A binder for this site on a nucleotide-binding domain-containing protein from Bacillales has to reconcile two kinds of chemistry. Phenylalanine and isoleucine side chains offer a nonpolar surface, but they lie among acidic, basic and other polar groups that are costly to bury without a partner. The design examined here is a 69-residue minibinder that meets the site with its strands and loops. All complexes are computer models, and the outcomes are predictions drawn from them rather than measurements.

The target sequence is: MIEKSALFGRNVRQTEEFIEHKFDVDIRYHLKIDCIVKQDGFRNKFLRNILRDKLPLKANKSLEFFITENEFETLSKDDEDNLYYEVYWKVLNRGEEAIRRDCIRGQIVRDKGTHKKFESTNFKGEHYVECYIVYKNVCVAKDRIKVPISTIN

The starting binder, which is the first running best, is: MLYIKSITVEEFKKLYKLLKKAGAKLLSSASLKGKYPNATFRFDGKTIFLLYDEENNKVRIYVDDYKYN

Co-folded model of the target and the binder:
Amino acid sequence: MIEKSALFGRNVRQTEEFIEHKFDVDIRYHLKIDCIVKQDGFRNKFLRNILRDKLPLKANKSLEFFITENEFETLSKDDEDNLYYEVYWKVLNRGEEAIRRDCIRGQIVRDKGTHKKFESTNFKGEHYVECYIVYKNVCVAKDRIKVPISTIN
Amino acid sequence: MLYIKSITVEEFKKLYKLLKKAGAKLLSSASLKGKYPNATFRFDGKTIFLLYDEENNKVRIYVDDYKYN
């Protein structure tokens, strides 16, 4: 269903985008993202728990990023159907493998309406995922989560 | 984090209303008319994640203890 992250990485130019170049920025609201880390035959874990516990994150895992807290929506909403805003995601791959594979990425991509972003861990590196809330062409909230992928250790 | 079960979208709508009526604090949601029923609630010292599984058209329920978030 979701396009494979590896295919995106192979075909994407290596120009990182910045939210302040696309929208006015006025951070006023709390936004928090997390990620479900999945591997067949193992219990799912939240990425923030992995990071808190300093556990290694190995390659070849499935990642499901999602929004845990969205203050803008919960405080600004008149009722469930009246508020329009956009969600954007950025996946930035970092490290020697990202450079070698020509797979740094960093494009800011509009969410498909799911408020989720699916990715795979394919190689070692200190990667990031960012999420942005844009209302009337102003970025009003953002959050970043580290995705440090290591080999076995 | 504890996976509880997967429920239908209709069951999600009922659960959403029940949680709000019970005093759970809404931390995040996606629009129901956007057809991606997600929500996160804080209730009784726990965080309840209701996450849409598009492939199966179901909502997965996870619970995590307050201190882990």

Every mutant is made from the running best and compared with it. Each carries two substitutions, always in the binder, so their separate effects generally remain unresolved.

The first mutant combines Ala30Ile, in a loop, with Thr40Asn, in strand 3, and ranks far better. Ala30 reaches only the target's His115, whereas the larger isoleucine also covers Thr114. Thr40 simply rests against the target's Thr68, whereas asparagine hydrogen-bonds to the backbone of Ile67 and Thr68. Added nonpolar contact and an amide suited to an exposed strand plausibly both contribute. Both substitutions are carried forward.

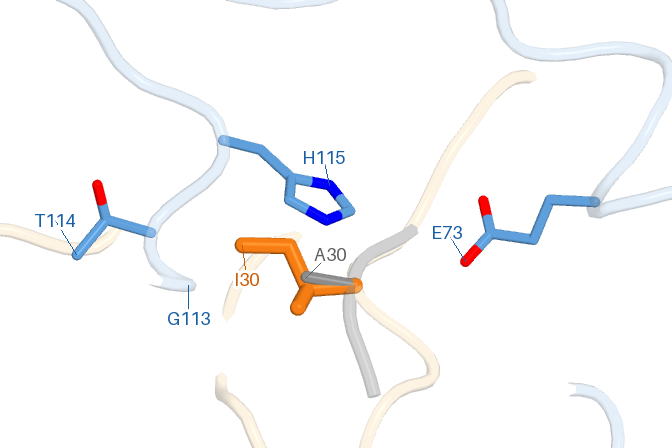
Ala30Ile is shown near target Glu73, Gly113, Thr114 and His115, with the old side chain gray, the new one orange and target residues blue. The close-ups each come from a single predicted structure, whose polar contacts are dashed; the description keeps to bonds found in a majority of the models.

Phe49Trp, in strand 4, together with the loop substitution Asn69Thr, is far inferior by the score. Phe49 lies against the target's Phe46, Phe66 and Thr68, while the binder's Asn69 only grazes target Asn49. The mutant cannot be placed reliably on the target. An indole may fit this patch poorly, although no contacts are available to confirm it.

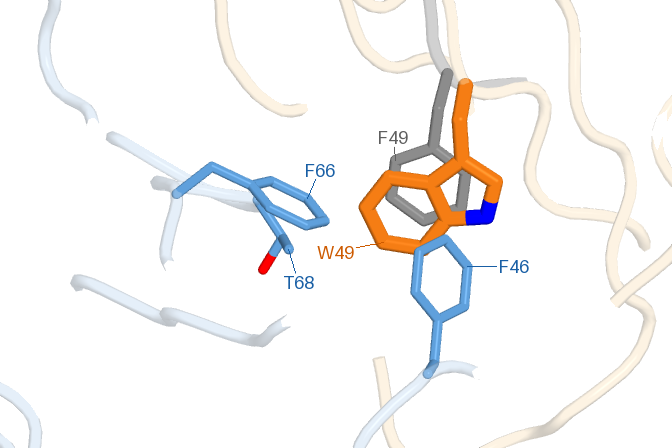
Phe49Trp is shown with target Phe46, Phe66 and Thr68.

Pairing Tyr36Asn, in a loop, with Phe49Tyr gives a mutant that ranks far worse. Tyr49 keeps the phenylalanine's partners, and Asn36 turns a marginal contact with target Thr114 into closer packing and a hydrogen bond to its backbone. These contacts do not explain the decline. One possibility is that the new hydroxyl at position 49 is costly to bury.

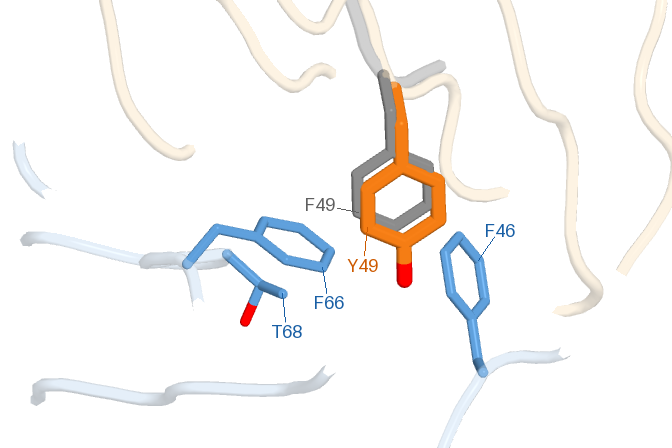
Phe49Tyr is shown with target Phe46, Phe66 and Thr68.

Tyr52Glu in strand 4 and Tyr62Gly in strand 5 are together predicted to be very harmful. The binder's Tyr52 makes a backbone hydrogen bond to target Lys116, and Tyr62 covers target Ile36 and Phe46. No dependable complex emerges for the mutant. Glycine removes that aromatic cover and tends to destabilize strands, so the fold may suffer along with the interface.

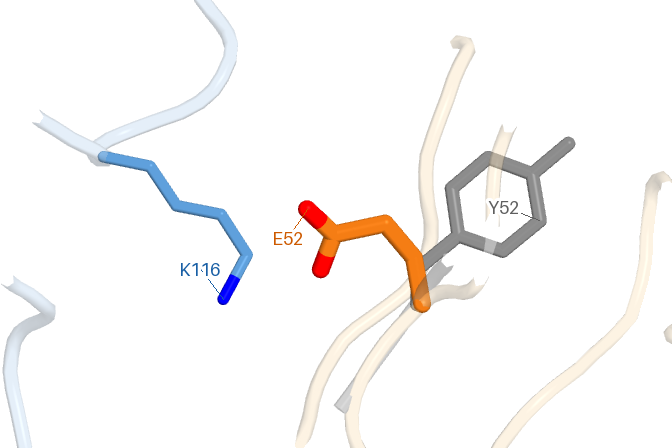
Tyr52Glu is shown with target Lys116.

The mutant bearing Met1Leu and Glu54Tyr, both in loops, also ranks far worse. Met1 lies along the target loop of Asn44, Lys45 and Phe46, and Glu54 forms a salt bridge with target Lys116. The new binding mode is uncertain, but tyrosine cannot supply that charge, and branched leucine may follow the loop less well than flexible methionine.

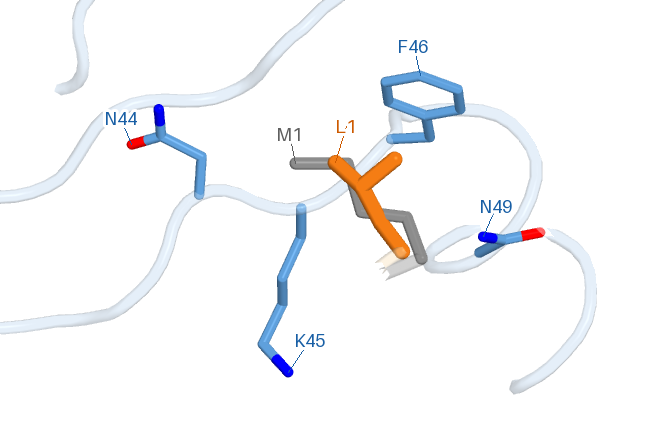
Met1Leu is shown with target Asn44, Lys45, Phe46 and Asn49.

With Tyr52Phe and the loop substitution Tyr66Arg, the design is inferior by the score. Phe52 retains the backbone bond to target Lys116, which needs no hydroxyl. The binder's Tyr66 has no stable partner at this stage, and arginine merely brushes target Asn49 and Arg52. Elsewhere, the binder's Ser29 loses its backbone bond to target Glu73, and its Arg60 comes near the similarly charged Lys116. None of these shifts clearly accounts for the result.

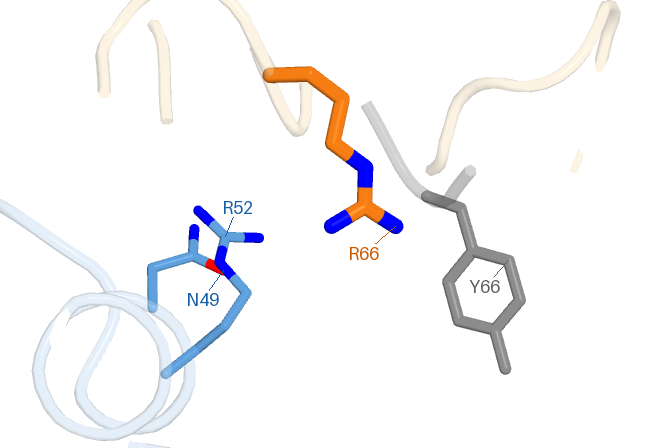
Tyr66Arg is shown with target Asn49 and Arg52, the old binder superimposed on the new pose.

Phe49Asn combined with Arg60Gln, in strand 5, ranks worse. Asn49 still touches target Phe46 but gives up Phe66 and Thr68, and neutral Gln60 abandons the salt bridge to target Glu64. The binder's Asn40 also loses its bond to the Thr68 backbone. New contacts from the binder's Ser28, including hydrogen bonds to the backbone of target Ile67 and Thr68, apparently compensate only in part.

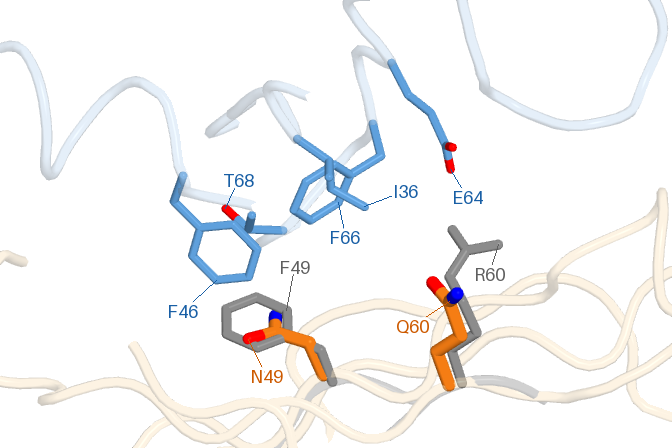
Phe49Asn and Arg60Gln are shown with target Ile36, Phe46, Glu64, Phe66 and Thr68.

Met1Thr with Phe49Ala is predicted to be strongly harmful, and the mutant has no trustworthy placement. Both original side chains converge on target Phe46, and shortening them probably uncovers it from two directions. Larger, smaller and more polar replacements for Phe49 have now all accompanied a decline, suggesting a good fit for the plain phenyl ring, though none is tested alone.

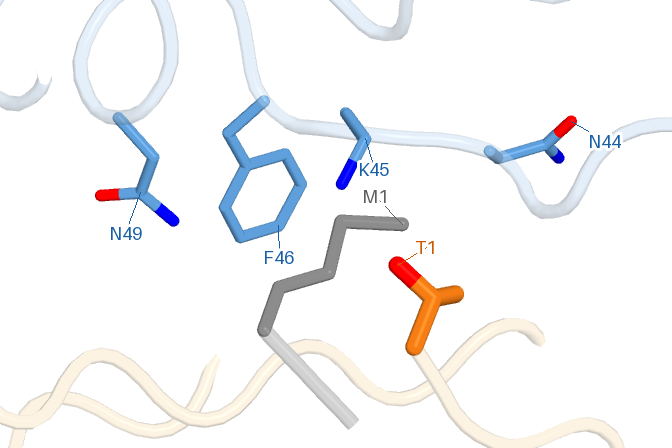
Met1Thr is shown with target Asn44, Lys45, Phe46 and Asn49, the mutant superimposed on the earlier pose.

Two loop substitutions, Leu32Glu and Asn38His, yield a far inferior score. Position 32 has no persistent contact before or after, while His38 exchanges a slight touch on target Lys116 for a hydrogen bond to the Ile67 backbone. The binder's Ser29 and Arg60 shift as they do with Tyr52Phe and Tyr66Arg. The contacts leave the size of the loss unexplained, although an added carboxylate may be unwelcome near this acidic region of the target.

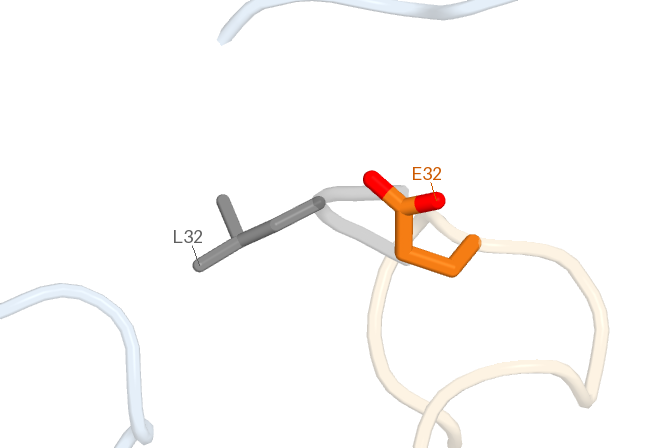
Leu32Glu is shown with the old binder superimposed on the new pose and no target residue close enough to draw.

Leu27Phe, in strand 2, accompanied by Tyr36His, ranks far worse and leaves the complex poorly defined. Tyr36 makes little contact with target Thr114, but Leu27 sits against target Glu69 and shares a main-chain hydrogen bond with Asn70. A bulkier ring could disturb this close approach of the backbones.

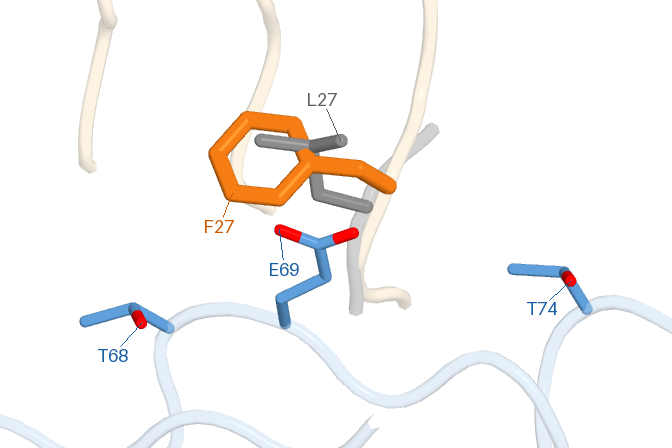
Leu27Phe is shown with target Thr68, Glu69 and Thr74.

Ser6Asp in strand 1 and Thr47Val in strand 4 are jointly predicted to be helpful. Neither position touches the target consistently, before or after, so the effect is presumably indirect; valine, for example, favors strand structure. The binder's Asn38 gains a hydrogen bond to target Lys116, and its Tyr66 gains one to Asp34, while Tyr62 leaves target Phe46. The Ser29 bond is again lost and Arg60 again approaches Lys116, so those shifts need not signal a poorer design. This mutant becomes the running best.

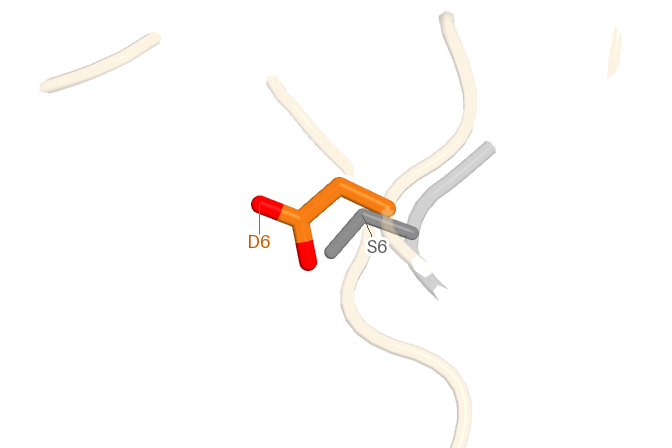
Ser6Asp is shown with no target residue near enough to draw.

On this background, Met1Leu with Leu27Phe is far inferior by the score. The original residues hold the target's Asn44 to Phe46 loop and its Glu69 and Asn70, respectively, and the mutant settles into no credible arrangement. Each substitution has now fared badly with two different partners, which casts suspicion on both without isolating either.

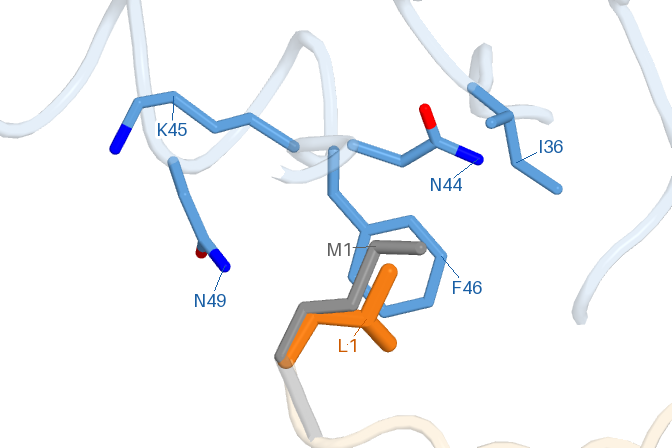
Met1Leu is shown with target Ile36, Asn44, Lys45, Phe46 and Asn49, the mutant superimposed on the earlier pose.

Ser28Tyr, in strand 2, and Tyr66Gln together rank far worse, again without a reliable complex. The small Ser28 fits against target Glu69, where a tyrosine may lack room. The binder's Tyr66 by now hydrogen-bonds to target Asp34 and lies against Asp34, Phe46 and Thr68, a combined polar and aromatic role that glutamine is unlikely to fill.

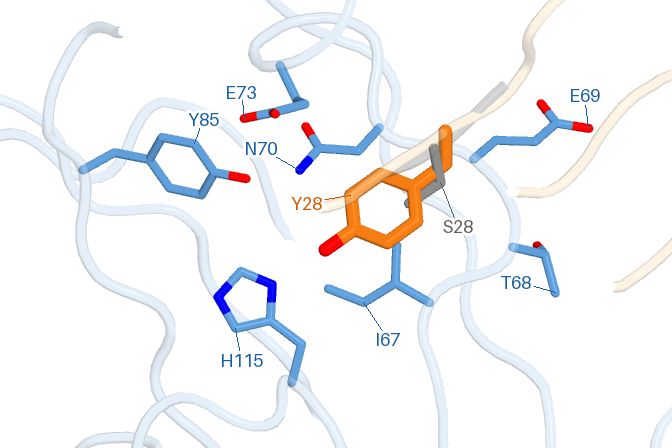
Ser28Tyr is shown with target Ile67, Thr68, Glu69, Asn70, Glu73, Tyr85 and His115.

The loop substitutions Ile30Asp and Lys33Asn are predicted to be very harmful as a pair. Asp30 hydrogen-bonds to target His115 but leaves Thr114 and brings negative charge close to Glu73. Asn33 gains packing and a backbone hydrogen bond with target Tyr85, where lysine has no regular partner. Meanwhile, the binder's Glu54 loses its salt bridge to Lys116 and its Asn69 loses a bond to target Glu69. Repulsion and lost contacts seem to outweigh the new bonds.

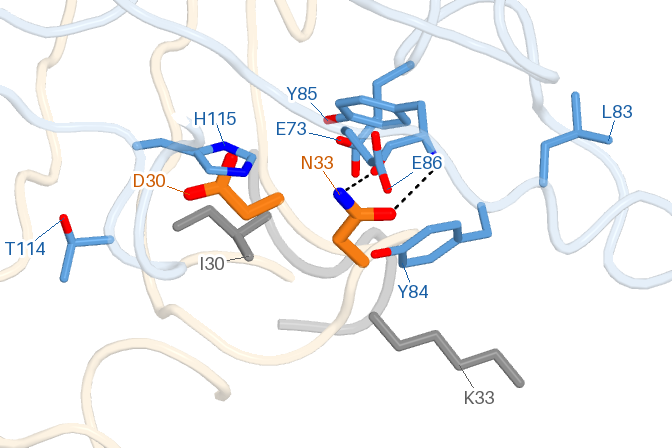
Ile30Asp and Lys33Asn are shown with target residues including Glu73, Tyr85, Thr114 and His115.

Ser31Gly, in a loop, with Asp64Pro, in strand 5, is predicted to be harmless, ranking about level. Position 31 is peripheral with either residue. Pro64 keeps contact with target Phe46 but cannot make the aspartate's hydrogen bond to target Asn49, which the binder's Asp65 now supplies. Tyr62 returns to Phe46, while the binder's Asn38 and Asn69 lose hydrogen bonds. Gains and losses appear to balance, and the running best is unchanged.

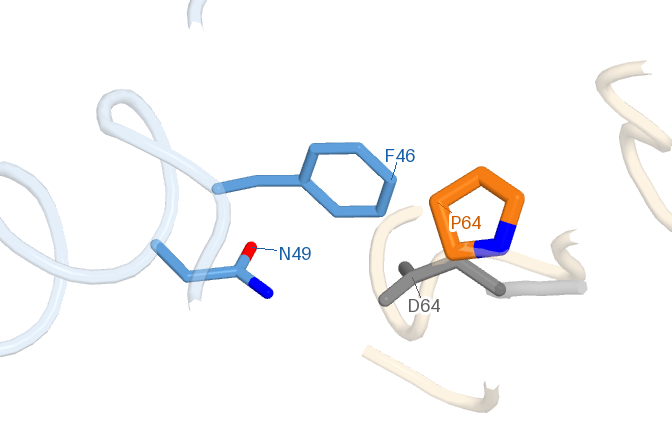
Asp64Pro is shown with target Phe46 and Asn49.

Leu51Phe, in strand 4, combined with Tyr66Phe, scores as far inferior. Phe51 extends the leucine's contact with target Phe66 to Ile36, Glu64 and Lys116. The binder's Phe66, however, lacks the hydroxyl that bonds to target Asp34 and keeps no lasting contact, and the binder's Asn38 loses its bond to Lys116. The larger ring at position 51 may crowd the interface rather than fill it.

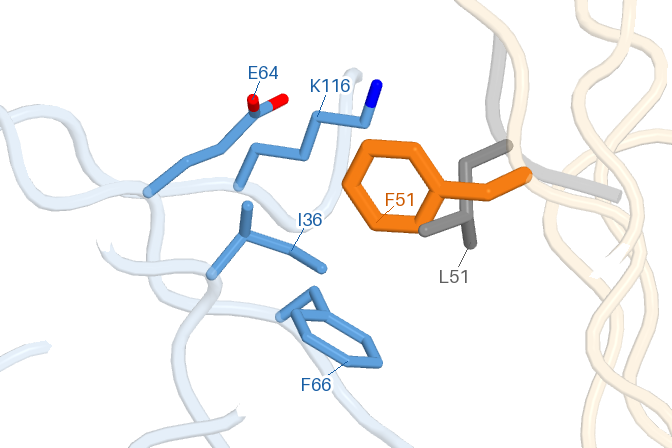
Leu51Phe is shown with target Ile36, Glu64, Phe66 and Lys116.

The mutant carrying Leu27Ala and Lys33Trp ranks far worse, and its position on the target is unresolved. Lys33 has no consistent contact to lose, although tryptophan adds considerable bulk. Alanine removes most of the side chain that meets target Glu69. Taken with the phenylalanine mutants, this suggests that position 27 prefers an intermediate size.

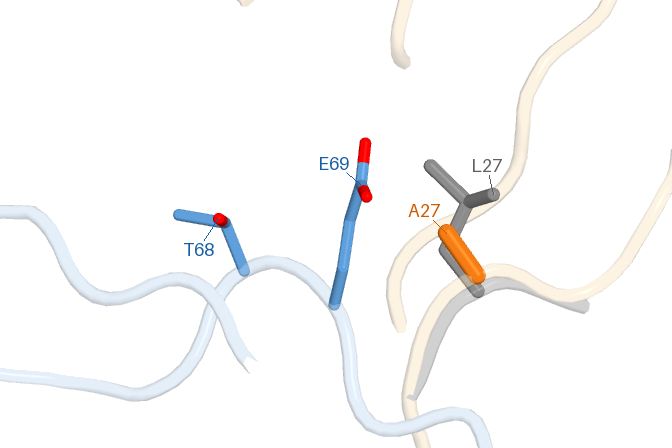
Leu27Ala is shown with target Thr68 and Glu69.

Leu26Val, in strand 2, together with Lys33Arg, is predicted to be strongly harmful. The shorter valine scarcely reaches target Thr74, against which leucine rests, and Arg33, like lysine, finds no stable partner. The binder's Ile30, Leu32 and Asn69 also lose contacts with target Thr114, Glu73 and Glu69, respectively. A small loss of reach may therefore loosen a wider region.

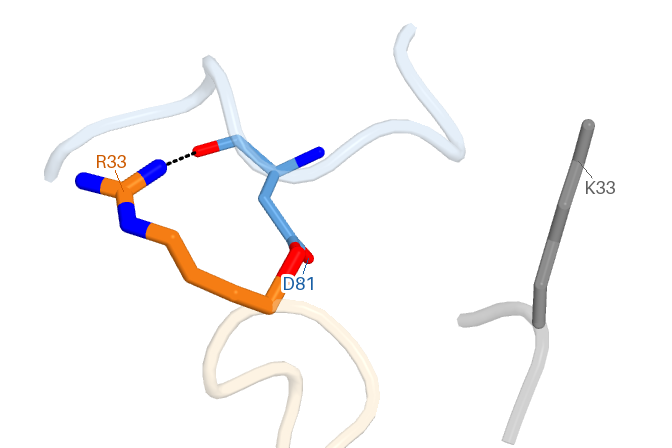
Lys33Arg is shown with target Asp81, the old binder superimposed on the new pose.

The best design overall carries Ser6Asp, Ala30Ile, Thr40Asn and Thr47Val. It ranks far better than the starting binder, and its interface is modeled with confidence.

Its sequence is: MLYIKDITVEEFKKLYKLLKKAGAKLLSSISLKGKYPNANFRFDGKVIFLLYDEENNKVRIYVDDYKYN

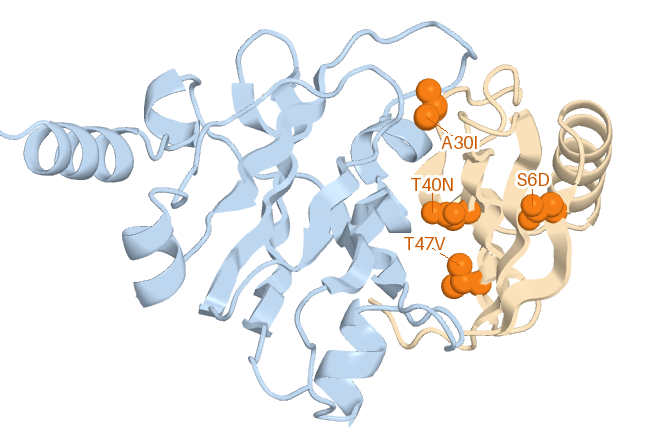
The final complex is shown with the target pale blue, the binder pale orange and the substituted side chains as orange spheres.

The predictions favor a binder that covers the target's Phe46, Phe66 and Ile36 with closely fitted hydrophobic side chains, here Met1, Phe49, Leu51 and Tyr62, and adds a tyrosine at position 66 whose hydroxyl can reach target Asp34. Along target Glu69 to Thr74, they favor leucines at binder positions 26 and 27, a small residue at 28 and an intact main-chain bond to target Asn70. A nonpolar residue at 30 suits target Thr114 and His115, and an amide at 40 suits the backbone of Ile67 and Thr68. Charge is best placed opposite a complementary partner, as with binder Lys35, Glu54 and Arg60 facing target Asp81, Lys116 and Glu64.

Although paired substitutions limit any single attribution, the predictions argue against resizing the fitted hydrophobic residues, stripping the aromatic ring from position 62 or adding acidic groups near target Glu73. Binder positions 31 and 64 appear more tolerant, and an extra hydrogen bond is no assurance of better predicted binding when existing contacts are lost to make it.